The target is an OB-fold protein from Enterobacteriaceae, or possibly one domain of it.

Target sequence: MNMMISYQELVRTFPSMTNPEQSQVADSKPKVPASDDAIYRTKALALAELYKANEVAADDKIGGRKVEVTGTVQDITKNFTDDVVLKLESGNRFMPVSLSMSDSEKAKASKLEKGQKITVTCEKMQFFIGAPSGGNCTFN

Starting minibinder: SLEEEFYKLIRAVKELLKKAKSKKAKMALSKALEIAKKVEEGIEKGDISEEELKEVIEIISKAVEKLQ

The predicted pose of the binder on its target:
Amino acid sequence: MNMMISYQELVRTFPSMTNPEQSQVADSKPKVPASDDAIYRTKALALAELYKANEVAADDKIGGRKVEVTGTVQDITKNFTDDVVLKLESGNRFMPVSLSMSDSEKAKASKLEKGQKITVTCEKMQFFIGAPSGGNCTFN
Amino acid sequence: SLEEEFYKLIRAVKELLKKAKSKKAKMALSKALEIAKKVEEGIEKGDISEEELKEVIEIISKAVEKLQ
């Protein structure tokens, strides 16, 4: 006999063992924003905070979807394989959100300027060397 | 000192990059050096806090550990 059972009216809403009705915390479960479920839409600052808080939870929340990121251009660079990488402000100047642009967008990417606000959609997203890193990204 | 620790770490990254054979290792070590270059500029200008330097050291150290 556990004394915890005496509060079962509240506990029945907890997800631990009985409860798929997930009570009120269900809405805190990885919920896709109200867009079309196929794309996880976010801001660069929020994305960085999401990954910083818990990388595993961030990956679960994104669920392998394409990610649309809106943010401020911090820099445009090339990586060691000559891919164009768009860097968006993340709240940590040393760890910007890094977005590898698809080959078809390289001309547009070369015309961007620091401080410009942009939105891109990436085929995948991961946490790499302390920052969100997007792959195969295209401008919206 | 944190600066001495940072420079030791970057030297190790450079050595690992010389030996790196996989694309994944090269990407990680190259990004670590890219970050390190920005940090070196901050150190030279006196434009980096101890907290920033400590955080970068931690991030790069973890990345290097994963490659081994």
């Amino acid at each position: 006999m556990n004394m915890m059972i005496s509060y079962q009216e509240l506990v029945r809403t907890f997800p631990s063992m009985t409860n798929p009705e997930q009570s009120q915390v269900a809405d805190s479960k990885p919920k896709v924003p109200a867009s079309d479920d196929a794309i996880y839409r976010t801001k660069a600052l929020a994305l960085a905070e999401l990954y910083k808080a818990n990388e595993v939870a961030a990956d679960d929340k994104i669920g392998g979807r394409k990610v649309e990121v809106t943010g401020t251009v911090q820099d445009i660079t090339k990586n060691f394989t000559d891919d164009v990488v768009l860097k968006l402000e993340s709240g940590n100047r040393f760890m910007p959100v890094s977005l590898s642009m698809s080959d078809s967008e390289k001309a547009k990417a070369s015309k961007l300027e620091k401080g410009q606000k942009i939105t891109v959609t990436c085929e995948k997203m991961q946490f790499f060397i302390g920052a969100p890193s997007g792959g195969n990204c295209t401008f919206n | 000192s944190l600066e001495e620790e940072f420079y030791k770490l970057i030297r190790a990254v450079k050595e690992l990059l010389k030996k790196a054979k996989s694309k994944k290792a090269k990407m990680a070590l190259s990004k670590a050096l890219e970050i390190a270059k920005k940090v070196e500029e901050g150190i030279e200008k006196g434009d980096i806090s101890e907290e920033e330097l400590k955080e970068v050291i931690e991030i790069i150290s973890k990345a290097v550990e994963k490659l081994q």

All structures and outcomes here are computed, and none has been measured in an experiment.

Mutant 1 makes the edits A28I and K38G in the binder's helix 2, and is predicted to destabilize the complex sharply. Ile28 keeps alanine's contact with target Phe128 and also reaches Ile129. Gly38, however, loses lysine's salt bridge to target Asp75 and most of its packing against Phe94, and the binder shifts. Glycine also favors helices poorly, making it the likelier culprit. The starting design remains the running best.

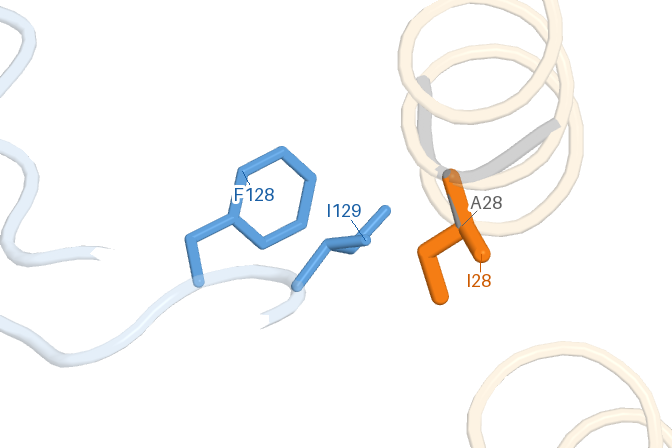
A28I near target Phe128 and Ile129, with the old side chain gray, the new one orange and target residues blue. Dashes in these pictures mark polar contacts in a single prediction; a bond that most other predictions lack is treated as absent in the text.

Mutant 2, I59V and V64I in helix 3, leaves predicted stability about level and is not kept. Val59 covers target Met95, Ile129 and Gly130 as isoleucine does, so this patch seems to accept a smaller branched side chain. Position 64 has no lasting target contact either way. Binder Met27 and Ile35 slip off target Phe80 and Met95, respectively, at no evident cost.

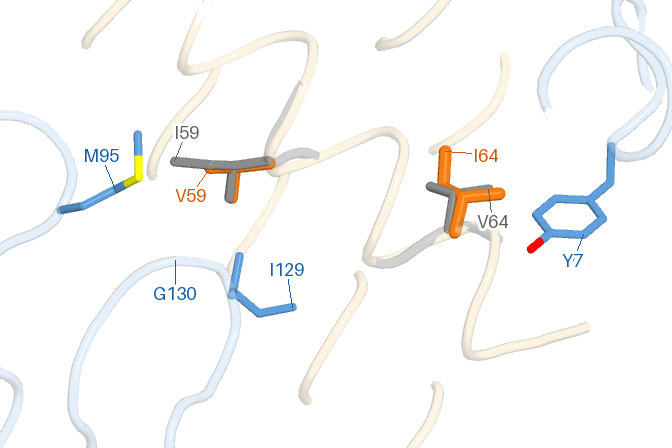
I59V and V64I, with target Met95, Ile129 and Gly130.

Mutant 3 combines S30T, K31A, I35F and D47L, and is predicted to destabilize the complex severely. No reliable pose emerges, so only the old contacts offer clues. Alanine cannot make Lys31's hydrogen bond to target Ser98, and leucine cannot make Asp47's salt bridge to target Arg93. Thr30 and Phe35 add bulk where the binder meets target Phe80 and Met95. Any of these could contribute.

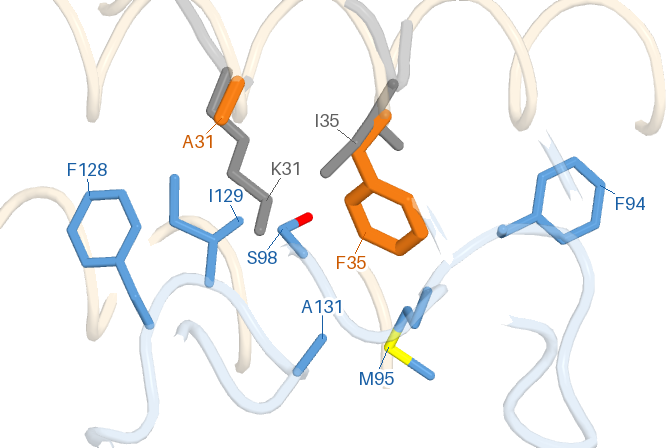
K31A and I35F, with target Met95, Ser98, Phe128 and Ile129.

With I48V in the loop and E55R in helix 3, mutant 4 has little predicted effect and is set aside. Val48 still rests on target Phe94. Binder position 55 only grazes target Lys52 and Asn92 with either charge, which probably explains why the reversal is tolerated.

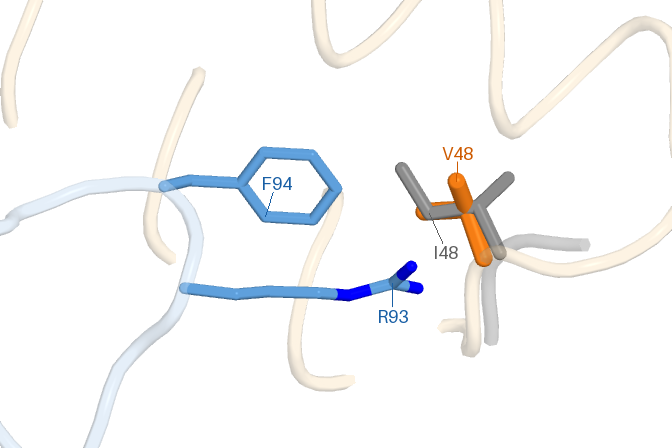
I48V beside target Arg93 and Phe94.

Mutant 5 carries K26R, E52Q, E55A and A63M, and a large destabilization is predicted. Gln52 still lies against target Phe94, but the neutral amide gives up glutamate's salt bridge to Arg93. Arg26 stays on target Phe80, Ala55 loses a marginal contact, and Met63 packs on target Ile129 as the pose moves. The lost charge pair is a plausible cause, though it is not isolated.

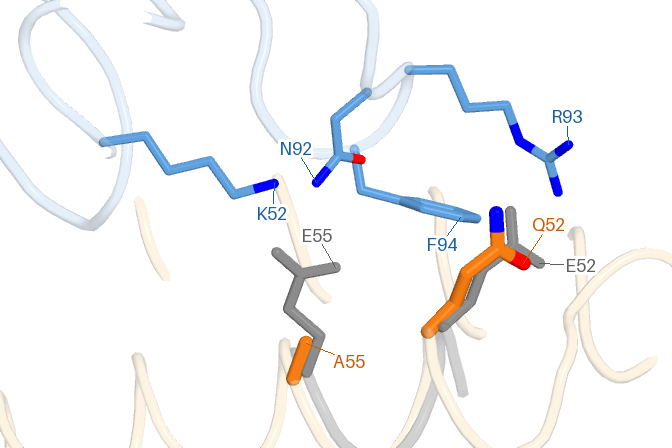
E52Q and E55A, with target Lys52, Asn92, Arg93 and Phe94.

Mutant 6, K26S and E52L, is predicted to destabilize the complex greatly. Short Ser26 no longer holds target Phe80. Leu52 packs on target Phe94 but cannot pair with Arg93, and binder Lys31 now sits near the like-charged target Lys87. An added contact between binder Val56 and target Met95 does not compensate.

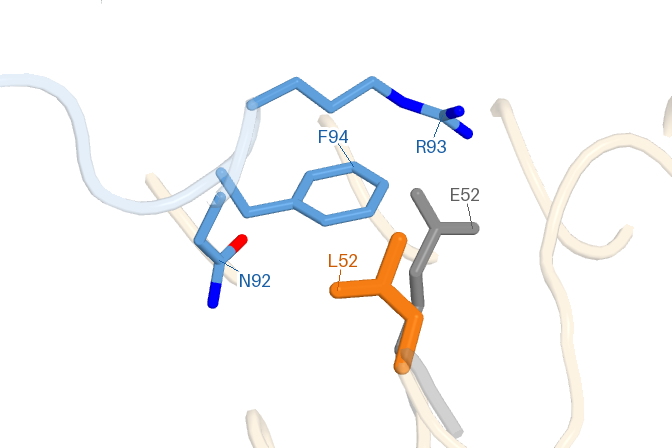
E52L beside target Asn92, Arg93 and Phe94.

V56K and I59K, both in helix 3, make mutant 7, which is strongly destabilizing in the prediction. The binder finds no dependable pose. Val56 normally covers target Phe94, while Ile59 covers Met95, Ile129 and Gly130. Lysines here would bring charge onto a nonpolar surface, probably at a high cost in lost hydration.

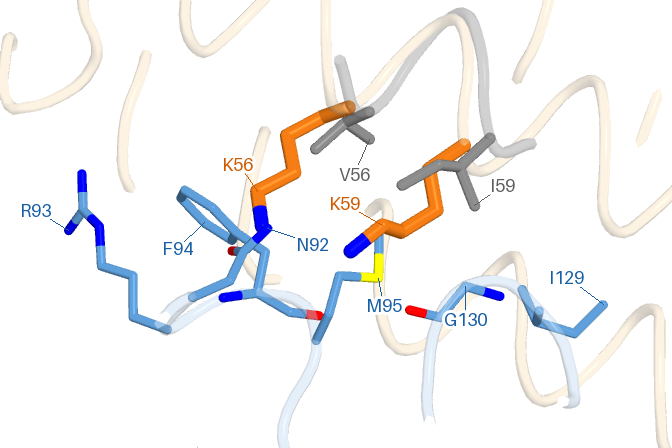
V56K and I59K, with target Phe94, Met95, Ile129 and Gly130.

Mutant 8 pairs M27V with E52D and is predicted to destabilize the complex, though less than mutant 7. Val27 keeps target Phe80 and adds Phe128. Asp52 retains the negative charge and the contact with target Phe94, yet the salt bridge to Arg93 disappears. Aspartate is one methylene shorter than glutamate, suggesting that reach matters as well as charge.

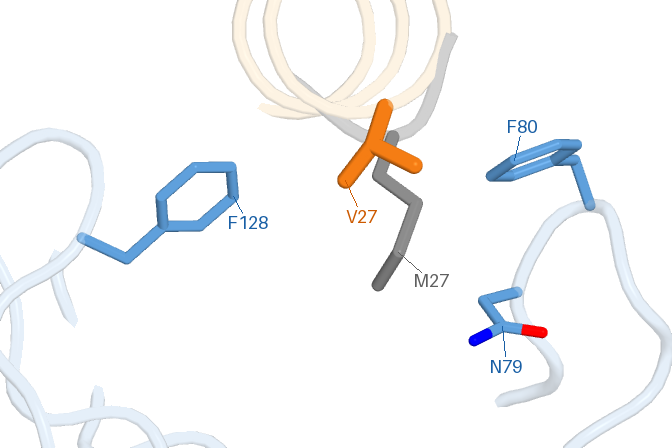
M27V among target Asn79, Phe80 and Phe128.

For mutant 9, D47A and A63S, the prediction is a less stable complex. Ala47 preserves the loop's backbone hydrogen bond to target Arg93 but loses the salt bridge. Ser63 only brushes target Ile129 and Gly130, while binder Val59's counterpart in this design, Ile59, leaves both, and binder Lys26 leaves target Phe80. New contacts, including a salt bridge from binder Lys66 to target Glu55, fail to make up the difference.

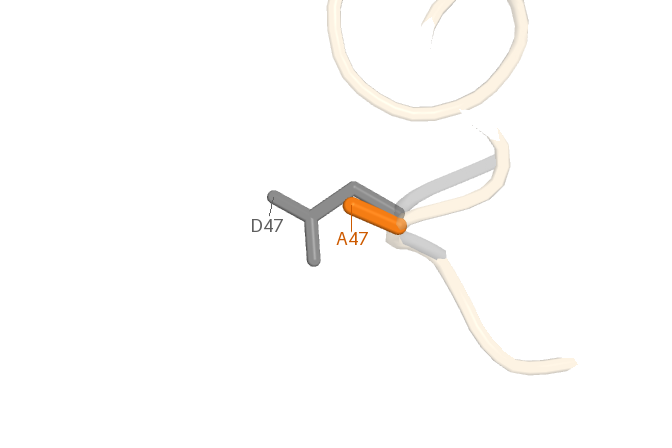
D47A, with no target residue close enough to be drawn.

Mutant 10 changes neighbors in helix 2, K26E and M27Y, and is predicted to destabilize the complex substantially. Tyr27 spans target Phe80 and Phe128, but Glu26 loses the hold on Phe80 that lysine's long side chain provides. Binder Lys31 again approaches target Lys87. As in mutant 8, broader contact at position 27 is not enough to carry the pair.

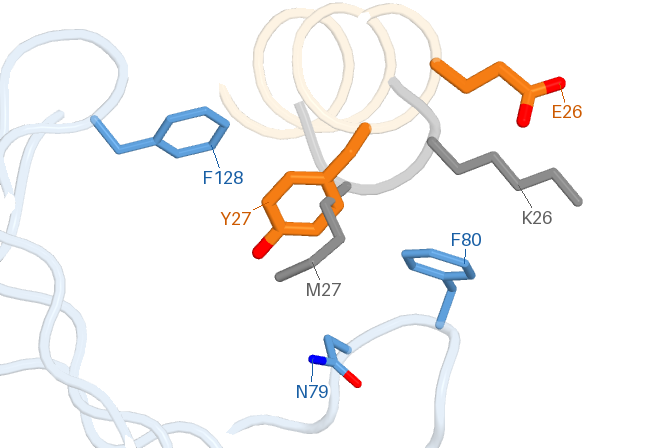
K26E and M27Y, with target Asn79, Phe80 and Phe128.

Mutant 11 brings together M27Q, A28L, K31M and K38V, with a steep fall in predicted stability. Packing largely survives: Gln27 meets target Phe80, Leu28 and Met31 meet Phe128 and Ile129, and Val38 meets Phe94. Gone are Lys31's hydrogen bond to target Ser98 and Lys38's salt bridge to target Asp75. Extra nonpolar contact, here and elsewhere, seems a poor substitute for lysines that can both pack and bond.

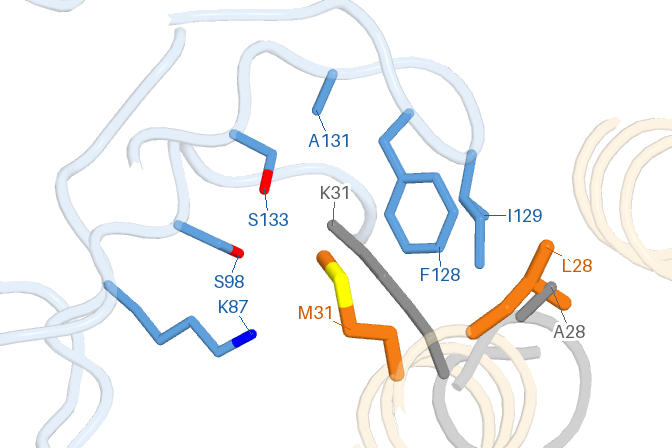
A28L and K31M, with target Lys87, Ser98, Phe128 and Ile129.

Mutant 12, with E34K, I35P, E55D and A63L, is predicted to destabilize the complex heavily. It has no trustworthy pose. Lys34 puts a positive charge where glutamate pairs with target Lys87, and Pro35 replaces a contact with target Met95 while likely disrupting helix 2. The other edits alter positions that scarcely touch the target, and their share is unknown.

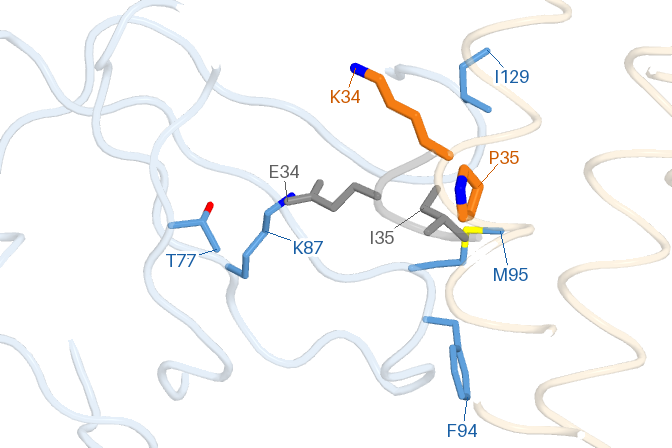
E34K and I35P, with target Lys87, Phe94 and Met95.

In mutant 13, V56P and A63K are predicted to destabilize the complex by a wide margin. The pose shifts, position 56 moves from target Phe94 to Met95, and Lys63 lies against target Ile129. Proline lacks the backbone hydrogen that a helix needs, so it may distort helix 3, and the lysine brings charge to a greasy patch.

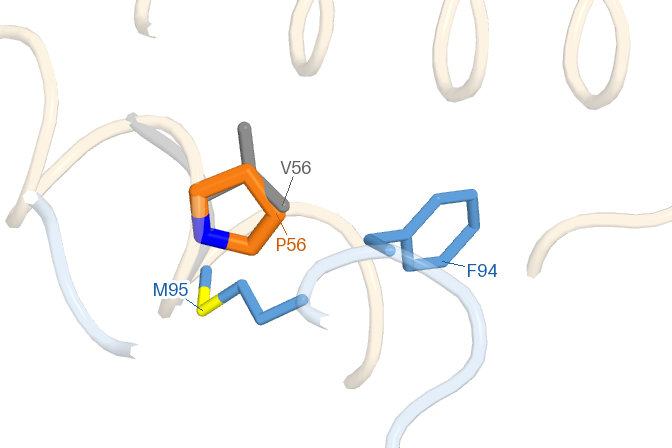
V56P beside target Phe94 and Met95.

Mutant 14 combines S30Y, V39G, I59V and V64I, and is predicted to stabilize the complex. Tyr30 offers target Phe80 an aromatic ring in place of a small serine. Gly39 gives up most of valine's contact with target Phe94. Val59 keeps isoleucine's partners, Ile64 makes no steady target contact, and binder Ala63 settles onto target Ile129. Since I59V and V64I were neutral together, the gain probably involves the helix 2 edits, most plausibly the tyrosine. All four edits are carried forward in the new running best.

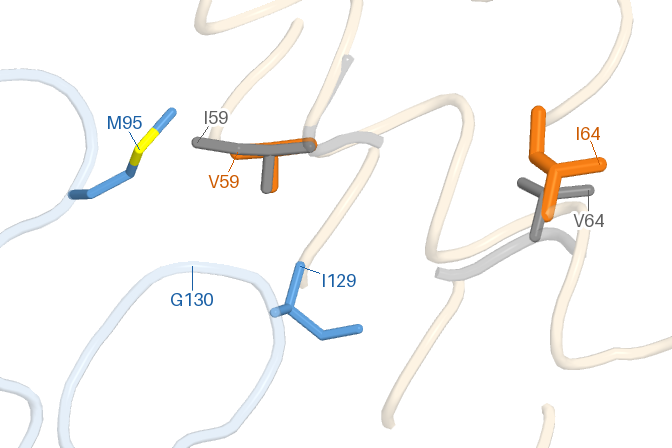
I59V and V64I, with target Met95, Ile129 and Gly130.

Mutant 15 adds I10L and G42A, and is predicted to stabilize the complex further. Position 10, in helix 1, stays clear of the target. Ala42 in helix 2 places a methyl group on target Phe94, where glycine makes no steady contact, while binder Ile35 loses target Met95. Both new residues also favor helices more than the old ones, so packing and fold may each contribute. This mutant becomes the running best.

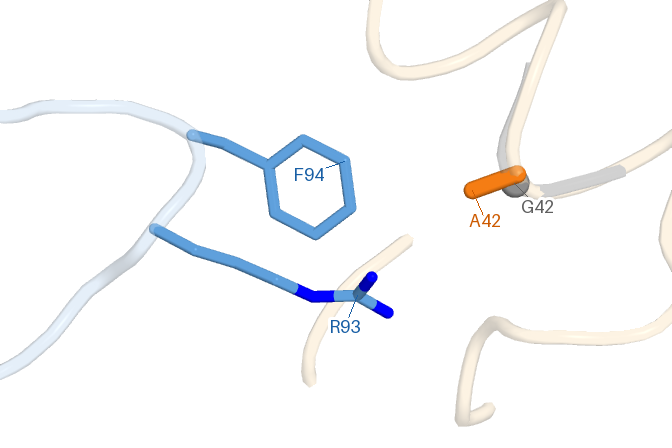
G42A beside target Arg93 and Phe94.

Mutant 16, Y30N and A63I, is predicted to destabilize the complex markedly. Asn30 still touches target Phe80, but with a small polar group instead of a ring. Ile63 stays on target Ile129, while binder Val59 loses Ile129 and Gly130. The larger residue may prop helix 3 away from the surface, though the two effects cannot be separated.

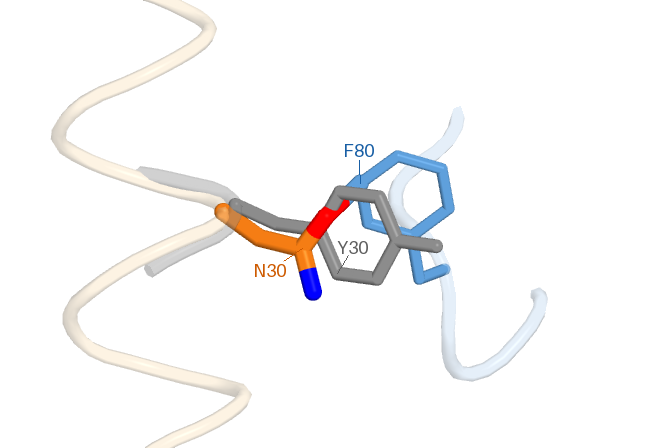
Y30N beside target Phe80.

With A32Y and G39M in helix 2, mutant 17 shows a major predicted loss of stability. Both positions go from glancing contact to real packing, Tyr32 on target Ile129 and Met39 on target Phe94, but binder Ala63 is parted from Ile129. Crowding is possible, although the contacts alone do not explain so large a loss.

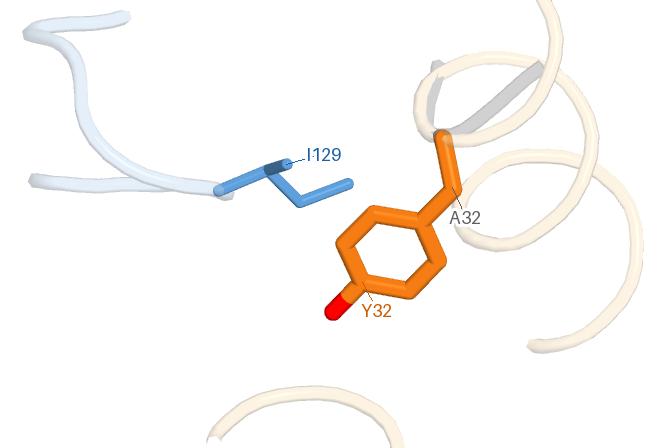
A32Y beside target Ile129.

Mutant 18, E4R and A28I, is predicted to leave the complex about as stable and is not adopted. Position 4 in helix 1 is away from the interface. Ile28 packs on target Phe128 as alanine does, and binder Ile35 regains target Met95. This tolerance points toward K38G as the trouble in mutant 1, though the background differs.

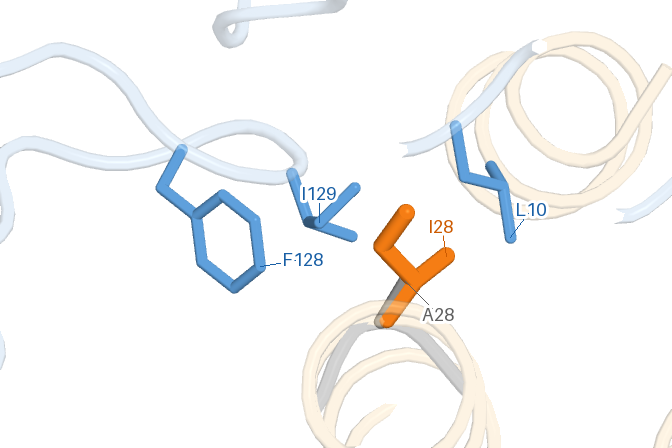
A28I near target Phe128 and Ile129.

Mutant 19 makes K26L and E52R, and is predicted to destabilize the complex drastically. No credible pose remains. Arg52 would face target Arg93 with the same charge, turning attraction into repulsion, while Leu26 replaces the lysine lying on target Phe80.

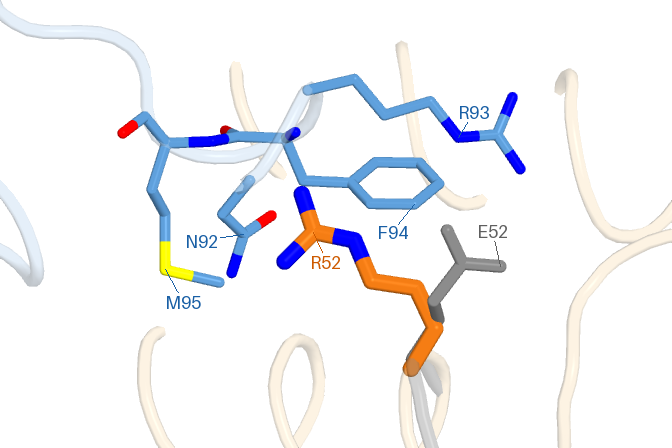
E52R, with target Asn92, Arg93, Phe94 and Met95.

The best design overall is mutant 15, which carries I10L, S30Y, V39G, G42A, I59V and V64I. Its interface is confidently modelled and predicted to be more stable than the starting one.

Best sequence: SLEEEFYKLLRAVKELLKKAKSKKAKMALYKALEIAKKGEEAIEKGDISEEELKEVIEVISKAIEKLQ

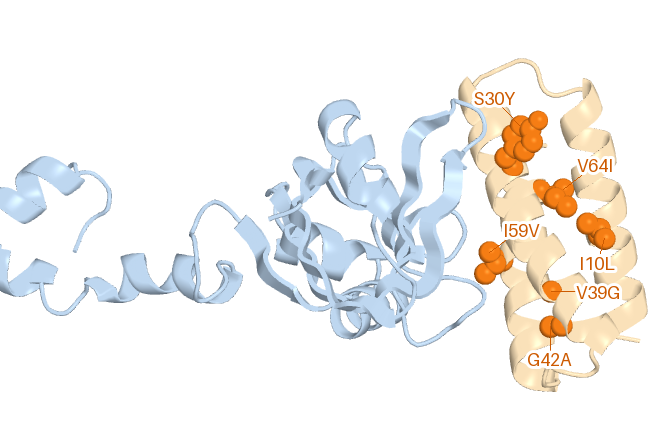
The final complex, with the target pale blue, the binder pale orange and side chains that differ from the start as orange spheres.

The predictions favor a binder that covers this target's nonpolar patches with closely fitted side chains. Target Phe80 takes binder Lys26, Met27 and an aromatic Tyr30. Target Phe94 takes Ala42, Ile48, Val56 and the aliphatic parts of Lys38 and Glu52. The patch of target Met95, Phe128, Ile129 and Gly130 suits alanine or isoleucine at binder position 28, valine or isoleucine at 59, and alanine at 63.

Around that core, they favor matched polar partners: binder Asp47 and a full-length Glu52 for target Arg93, binder Glu34 for target Lys87, and binder Lys31 for target Ser98. Binder Lys38 appears worth keeping even though its salt bridge to target Asp75 is absent from the best design, whereas binder Glu55, which there hydrogen-bonds to target Asn92, looks more adaptable.

They disfavor prolines in the contacting helices, charge at binder positions 56 and 59, positive residues facing target Arg93 or replacing binder Glu34, and extra bulk at 63 or at 32 and 39 together. Every mutant that replaces binder Lys26 or Glu52 is predicted to be less stable. Because the edits always came in groups, these preferences are inferences, but added packing never rescues a mutant that gives up a salt bridge.